Client: The target is acyl carrier protein from Desulfoluna.

Target sequence: MTMEPVNTGDQPGKGFDGDNTIAFRKKEIQEALLEFITRNFMVERSDIKLDLSMIDEGIIDSFGLVEIVTFMESAFDMEVADDDMNRDNFGSVLKIVDYIHRQTDTDIPIRAVT

Starting binder: PRDALRRILYAVRFFIYFYRPKPPNDEARIALFRDLLSAVERLREEFPDNPRVQAAYDELIEFYEERLGAAPAAQ

Predicted complex (target, then binder):
């Protein structure tokens, strides 16, 4: 007669791995960026295609991207280098989110921008 | 002021990187180019020894020559 612990079930601590933390941080950055864009340029979130260029879509012009840089530097306590102002980094909302994440420490809270 | 300087220099950088690969032939793009060139020319007067202002001017002139100066010459 064998007593087996069948399905002890849960393992402590599951569900909090590094990938979830990175995704949560990028989502925070994305939400802050979208809130600024919708309020500052008076557009709806549904008008913003996250993987397309806002300049190519006609939502903003080059001065609009400058306003986004100004917001990013203040909100995320970062500096945008002149050579980083290219399509690989600024060619879509998703690319800008990735750039901010690369340039900032994930342990530093996002500054309130109100 | 310095905020206007930075704003205009960054706008030139984004203009060059985002508009260079697109066809040069719409009026909004030409109007934006003229506005940027005028703004940089005023910055050259206000900041005559600033190398970033000179670089922005040079980039705009190069863009013009690559995209607009290659059009057939009007005789």
């Amino acid at each position: 007669m064998t007593m087996e612990p069948v399905n002890t079930g849960d393992q402590p601590g599951k569900g909090f791995d590094g990938d979830n933390t990175i995704a949560f941080r990028k989502k925070e950055i994305q939400e802050a960026l979208l809130e600024f864009i919708t309020r500052n340029f008076m557009v709806e979130r549904s008008d913003i295609k996250l993987d397309l260029s806002m300049i190519d879509e006609g939502i903003i012009d080059s001065f609009g991207l400058v306003e986004i840089v100004t917001f990013m530097e203040s909100a995320f306590d970062m500096e945008v280098a002149d050579d980083d102002m290219n399509r690989d980094n600024f060619g879509s909302v998703l690319k800008i989110v990735d750039y901010i994440h690369r340039q900032t420490d994930t342990d530093i809270p996002i500054r309130a921008v109100t | 002021p310095r905020d206007a300087l930075r704003r205009i220099l960054y706008a030139v950088r984004f203009f060059i990187y985002f508009y260079r690969p697109k066809p040069p032939n719409d009026e909004a793009r030409i109007a934006l180019f003229r506005d940027l060139l005028s703004a940089v020319e005023r910055l050259r007067e206000e900041f005559p020894d600033n190398p970033r202002v000179q670089a922005a001017y040079d980039e705009l002139i190069e863009f013009y020559e690559e995209r607009l100066g290659a059009a057939p010459a009007a005789q």

Consultant: Every structure and outcome we discuss is a model's prediction, not an experimental result.

Client: The first round makes Phe18Arg in binder helix 1 and Leu36Glu in helix 2. Phe18 nestles among the target's Ile55, Leu65, Asn86, Arg87, Phe90 and Gly91, and Leu36 meets its Phe63. Does the variant show enhanced predicted affinity over the start?

Consultant: No, greatly diminished. The model cannot place this binder with confidence. Both substitutions put charges against largely hydrophobic surfaces, which is probably costly.

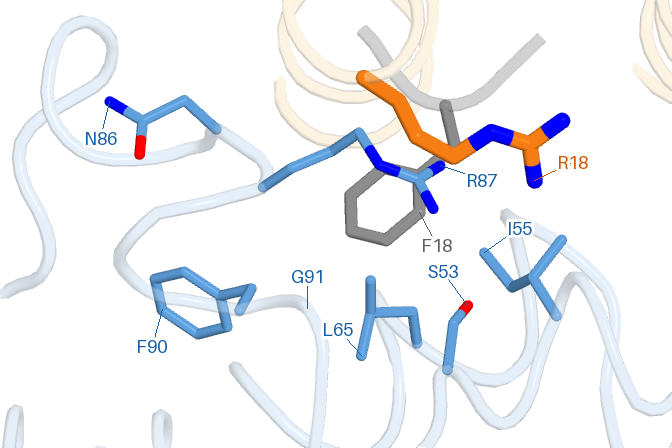
Phe18Arg, with the old side chain gray, the new one orange, and target residues including Ile55, Leu65 and Phe90 blue. The close-ups each come from a single predicted structure, whose polar contacts are dashed; a bond that most other predictions lack is treated as absent in the text.

Client: Next come Arg7Leu, Ala11Phe and Arg13His in helix 1, with Lys22Tyr in a loop. On the target, Arg7 touches Phe63 and Val66, Ala11 meets Ser62 and Phe63, Arg13 bonds to Asp82 and Asp83, and Lys22 pairs with Asp56. Is predicted binding diminished?

Consultant: Yes, sharply, and no reliable complex emerges. Phenylalanine may be too large for the alanine's space, though lost salt bridges could also matter.

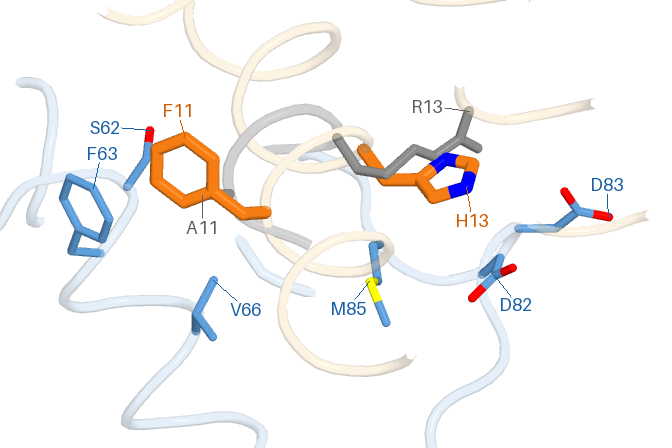
Ala11Phe and Arg13His beside target Ser62, Phe63, Asp82 and Asp83.

Client: Arg7Asn and Phe18Ala shorten the side chains facing target Phe63 and the Ile55 pocket, respectively. If the binder carried both, would its modelled binding get stronger?

Consultant: No, it is predicted to weaken instead, with the binding geometry uncertain. Alanine probably leaves the pocket unfilled, but its effect cannot be separated from the asparagine's.

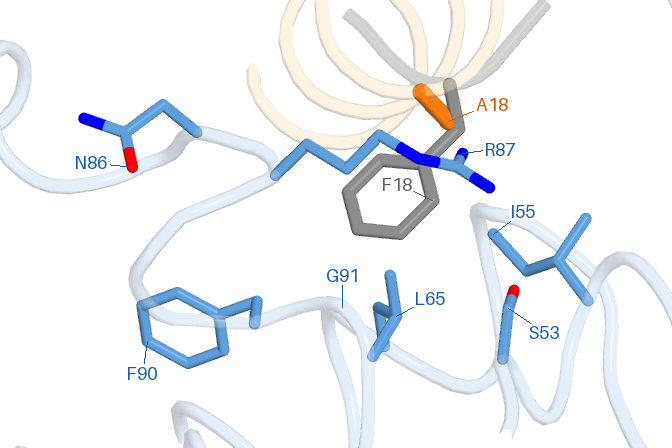
Phe18Ala among target Ile55, Leu65, Arg87 and Phe90.

Client: In helix 1, Ile8 has no steady partner, while Tyr10 lies against target Val66 and Met85. Is the predicted effect of Ile8Tyr with Tyr10Arg on affinity positive, negative or null?

Consultant: Positive, and both carry forward into the best design so far. Tyr8 reaches target Phe63. Arg10 retains the old packing and adds a salt bridge to target Glu73 and a hydrogen bond to the target backbone at Val80. Arginine plausibly suits this spot because its hydrocarbon stem covers a greasy patch while its tip reaches polar partners. Binder Arg7 loses target Val66, and either substitution could account for the net gain.

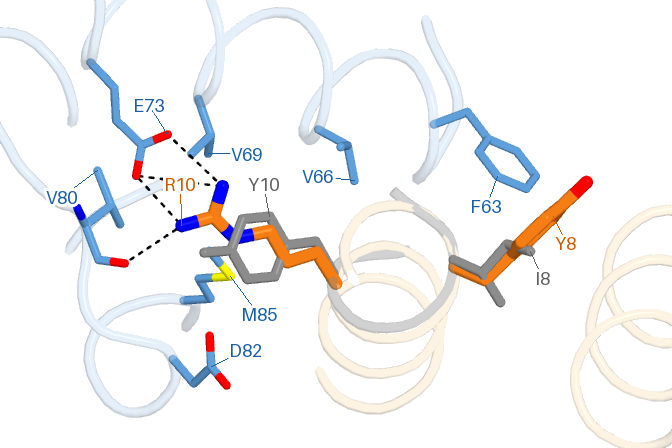
Tyr10Arg and Ile8Tyr with target Phe63, Val66, Glu73, Val80 and Met85.

Client: Arg10Gln replaces that arginine, and Phe15Lys changes a helix 1 residue that only grazes target Ser62. Is computed binding diminished relative to the best design so far?

Consultant: Yes, severely, with no dependable docking arrangement. Glutamine cannot form the salt bridge to target Glu73, and lysine may sit poorly at the interface's edge.

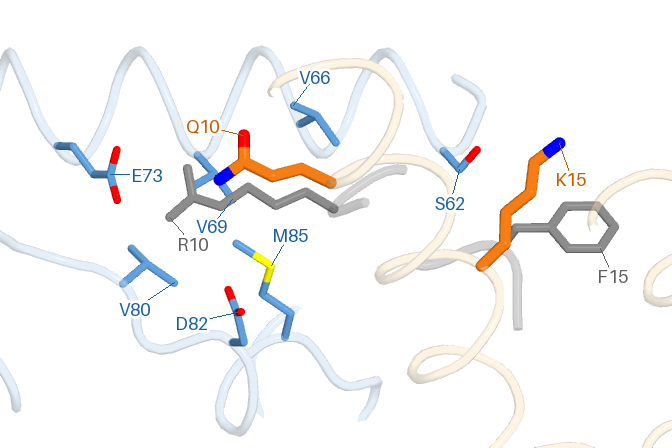
Arg10Gln and Phe15Lys near target Ser62, Glu73 and Met85.

Client: Binder Arg13 now rests on target Asp82 and Met85, and Arg29 in helix 2 brushes target Ile55 and Asp56. With Arg13Phe and Arg29Gln, would binding be expected to get stronger?

Consultant: No, it is expected to weaken greatly. Neither new residue holds a steady contact. Binder Arg7 and Leu32 also lose target Phe63, and Phe18 loses target Asn86, suggesting that the binder shifts in its seat.

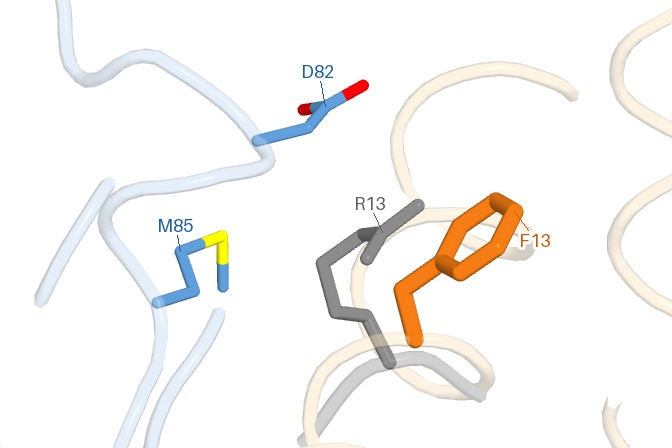
Arg13Phe beside target Asp82 and Met85.

Client: Arg10Lys changes the binder's link to target Glu73 and Val80, and Lys22Leu changes a loop residue now only skimming target Asp56. Is the computed effect on affinity positive, negative or null?

Consultant: Negative. Leu22 remains peripheral. Lys10 keeps the packing and salt bridge but lacks the hydrogen bond to target Val80, and binder Arg6 loses its own bridge to Glu73. Arginine's branched tip may therefore offer more than charge alone.

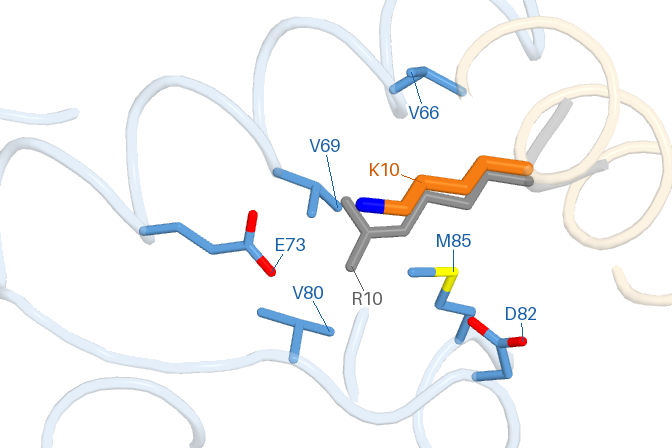
Arg10Lys with target Val66, Glu73, Val80 and Met85.

Client: Now Ala11Gly and Phe14Tyr, both in helix 1. Ala11 sits against target Ser62 and Phe63, and Phe14 among target Ser62, Leu65, Val66, Val69, Met85 and Phe90. Is predicted affinity enhanced?

Consultant: No, much diminished, and the model finds no convincing fit. Tyrosine would bring a hydroxyl into a mostly nonpolar pocket, while glycine tends to destabilize helices. Either could be responsible.

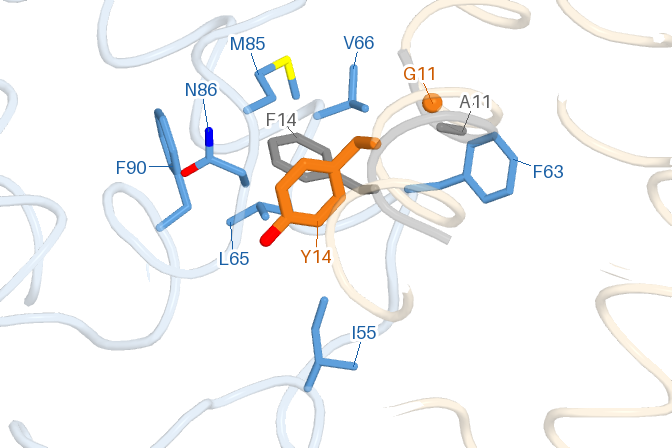
Phe14Tyr and Ala11Gly near target Phe63, Leu65, Met85 and Phe90.

Client: Arg7Trp alters a contact with target Phe63, and Phe14Met replaces the ring in that nonpolar pocket. Is modelled binding diminished in this variant?

Consultant: Yes, substantially. Trp7 touches target Phe63 and Val66, and binder Leu32 gains target Asp61. However, Met14 misses target Val69, and binder Arg6 loses its salt bridge. A flexible methionine may fill the pocket less well than a flat ring.

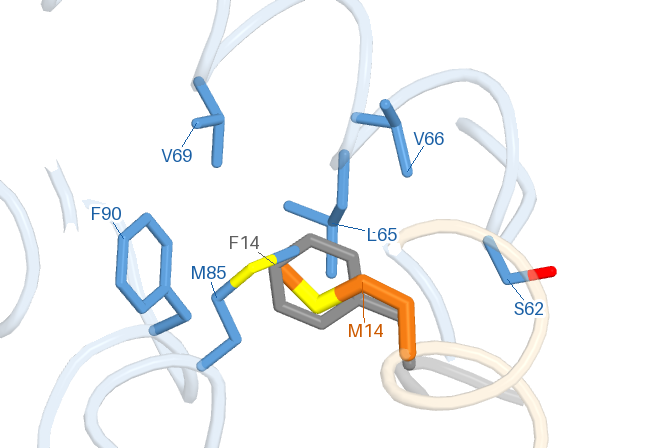
Phe14Met among target Leu65, Val66, Val69 and Phe90.

Client: Binder Arg6 in helix 1 and Arg10 both pair with target Glu73. Loop residue Pro21 just reaches target Arg87, as Arg52 in helix 3 does target Asp82. Would Arg6Tyr, Arg10Glu, Pro21Phe and Arg52Leu strengthen predicted binding?

Consultant: No, it would be far weaker in the model, which leaves the contacts unresolved. The likely problem is removing positive charges beside an acidic surface and pointing a glutamate toward target Glu73.

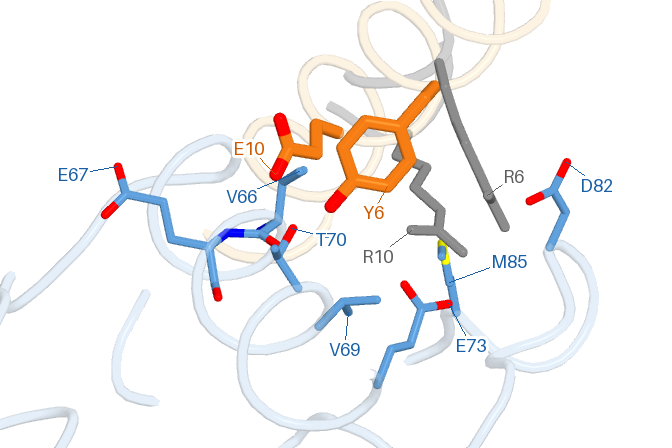
Arg10Glu and Arg6Tyr, overlaid on the earlier design's pose, near target Val66, Glu73 and Met85.

Client: The next round combines Ala11Leu, Tyr17Val, Phe18Tyr and Pro21Leu. Tyr17 in helix 1 leans on target Met85 and Asn86, while the others face target Phe63, the Ile55 pocket and Arg87, respectively. Which way does predicted affinity move?

Consultant: The effect is strongly negative, with no trustworthy placement. Crowding at binder position 11 and a buried hydroxyl at 18 are plausible causes, though neither is isolated.

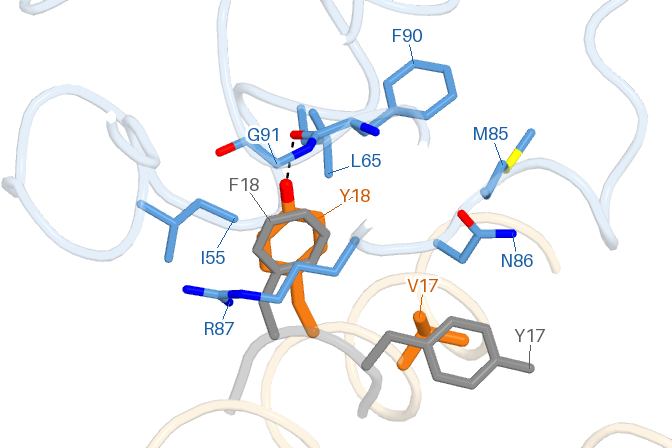
Phe18Tyr and Tyr17Val with target Ile55, Met85, Asn86 and Phe90.

Client: Arg10Phe, Ala11Arg, Phe14Val and Phe18Trp change the helix face that meets target Glu73, Ser62 and both pockets. Does this variant show enhanced computed affinity?

Consultant: No, it is greatly diminished, and the bound structure is uncertain. Valine probably underfills one pocket while tryptophan crowds the other, so being hydrophobic may not be enough. Arginine is also a bulky replacement for Ala11.

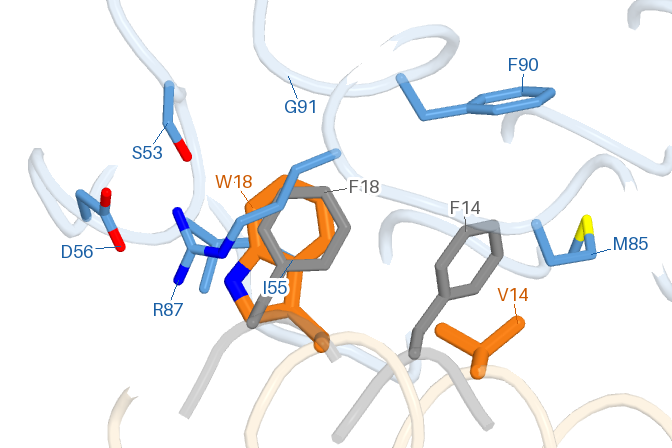
Phe18Trp and Phe14Val near target Ile55, Met85 and Phe90.

Client: Phe14Glu and Phe18Thr replace both pocket rings, while Lys22Phe and Arg52Lys alter glancing contacts with target Asp56 and Asp82. Is expected binding diminished?

Consultant: Yes, heavily. The model settles on no clear arrangement. Burying a carboxylate and shrinking the neighboring ring to a small polar group would probably dismantle the hydrophobic center of the interface.

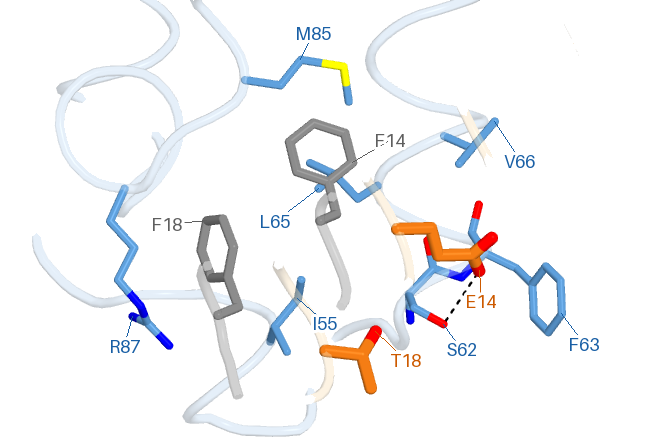
Phe14Glu and Phe18Thr among target Ile55, Leu65, Val66 and Met85.

Client: Consider Arg7Ala, Arg10Asn, Phe14Gln and Tyr19Arg, all in helix 1. The old residues meet target Phe63, Glu73, the Val69 pocket and Ile55, respectively. Would modelled binding get stronger?

Consultant: No, it is predicted to weaken markedly, and no new contacts can be trusted. Asparagine lacks arginine's reach and charge, and glutamine is probably too polar for the pocket.

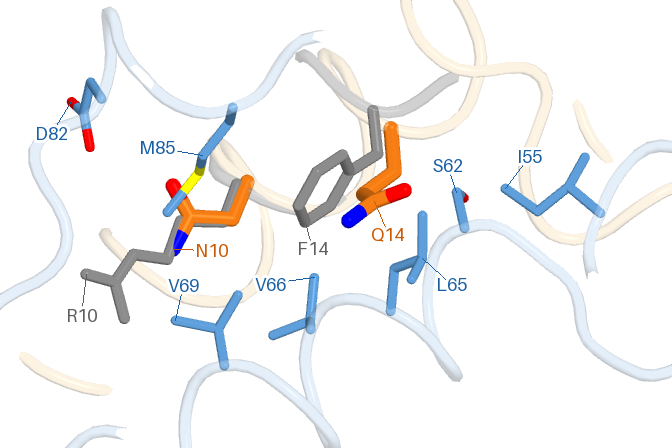
Phe14Gln and Arg10Asn, overlaid on the earlier design's pose, beside target Leu65, Val66, Val69 and Met85.

Client: Binder Tyr19 touches target Ile55, and Leu32 in helix 2 touches target Phe63. Is the predicted effect of Tyr19Phe with Leu32Met on affinity positive, negative or null?

Consultant: Negative. Phe19 keeps its partner, but Met32 trades Phe63 for target Asp61 and Ser62. Binder Arg29 gains a hydrogen bond to the target backbone at Ile55, while Phe18 loses target Asn86 and Phe90. Even these conservative substitutions seem able to loosen nearby packing.

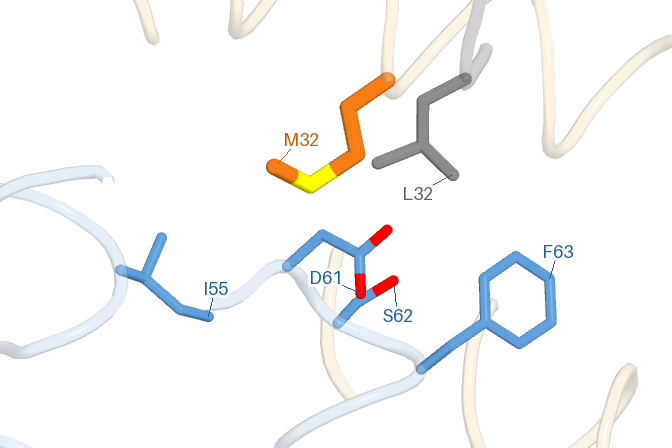
Leu32Met with target Ile55, Asp61, Ser62 and Phe63.

Client: Next are Arg13Ile, Tyr17Asp, Arg52Lys and Tyr64Ala. On the target, Arg13 meets Asp82 and Met85, Tyr17 meets Met85 and Asn86, and Arg52 grazes Asp82. Tyr64 in binder helix 3 has no steady target partner. Is predicted affinity enhanced over the best design so far?

Consultant: Yes, enhanced, and all four carry forward. Ile13 keeps the same packing, so charge seems dispensable there. Asp17 touches target Asn86 and hydrogen bonds to the backbone of target Arg87, while Lys52 forms a salt bridge with target Asp82. Ala64 still has no steady contact. The new polar links may explain the gain, but no single substitution can take the credit.

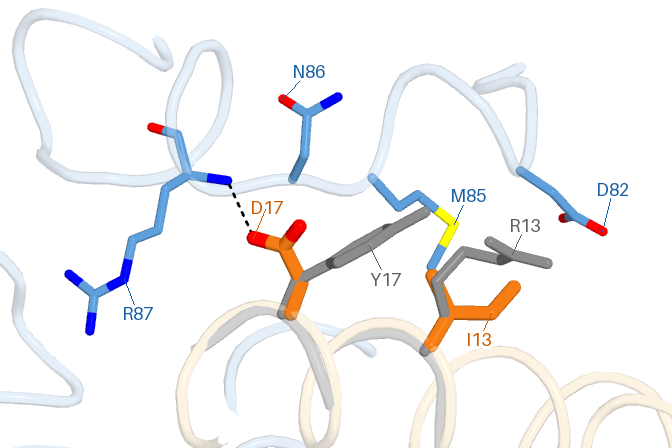
Tyr17Asp and Arg13Ile beside target Asp82, Met85, Asn86 and Arg87.

Client: From that design, take Arg10Val, Phe14Leu, Phe15Ile and Asp17Glu. The old residues respectively bond to target Glu73 and Val80, fill the Val69 pocket, brush Ser62, and engage Asn86 and Arg87. Is computed binding diminished?

Consultant: Yes, greatly. Val10 keeps its packing but loses the polar links, Leu14 retains only target Leu65 and Met85, and binder Arg7 leaves target Phe63. Ile15 rests on target Ser62, Glu17 keeps the backbone bond, and binder Arg6 reaches the backbone of target Val80, but these apparently cannot compensate.

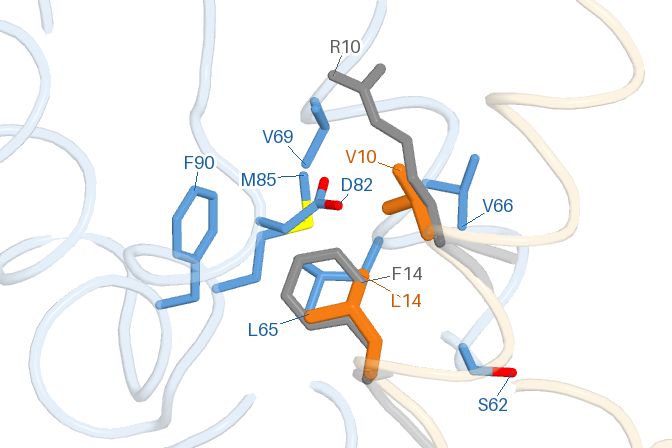
Phe14Leu and Arg10Val among target Leu65, Val66, Met85 and Phe90.

Client: Which design is best overall?

Consultant: The one carrying Ile8Tyr, Tyr10Arg, Arg13Ile, Tyr17Asp, Arg52Lys and Tyr64Ala. It is predicted to bind far better than the start, with a confidently modelled interface.

Final binder: PRDALRRYLRAVIFFIDFYRPKPPNDEARIALFRDLLSAVERLREEFPDNPKVQAAYDELIEFAEERLGAAPAAQ

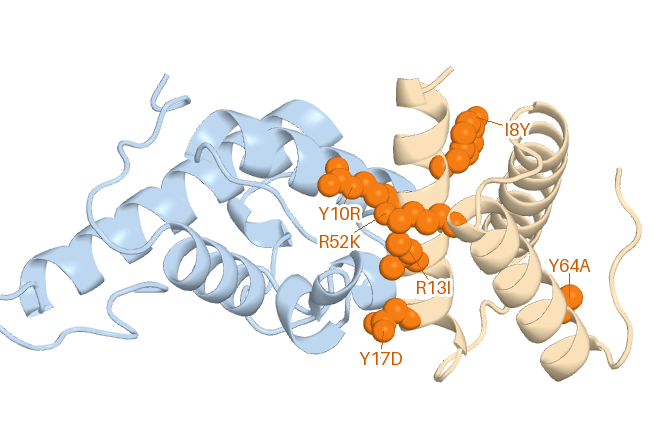
The whole final complex, with the target pale blue, the binder pale orange, and side chains that differ from the start as orange spheres.

Client: What does this target want from a binder?

Consultant: The predictions favor a helix that sets Phe14 and Phe18 into the hydrophobic surface formed by target Ile55, Leu65, Val66, Val69, Met85 and Phe90. They favor a small Ala11 against target Ser62, with binder Arg7, Tyr8, Leu32 and Leu36 around target Phe63, and Tyr19 on target Ile55.

Around that center, they favor Arg10 reaching target Glu73 and Val80, Ile13 packing by target Met85, Asp17 bonding to the target backbone at Arg87, and Lys52 pairing with target Asp82.

They disfavor smaller, larger or more polar replacements for the two central phenylalanines, bulk or glycine at binder position 11, and giving up arginine at position 10. Because every round combines substitutions, these preferences for individual positions remain inferences.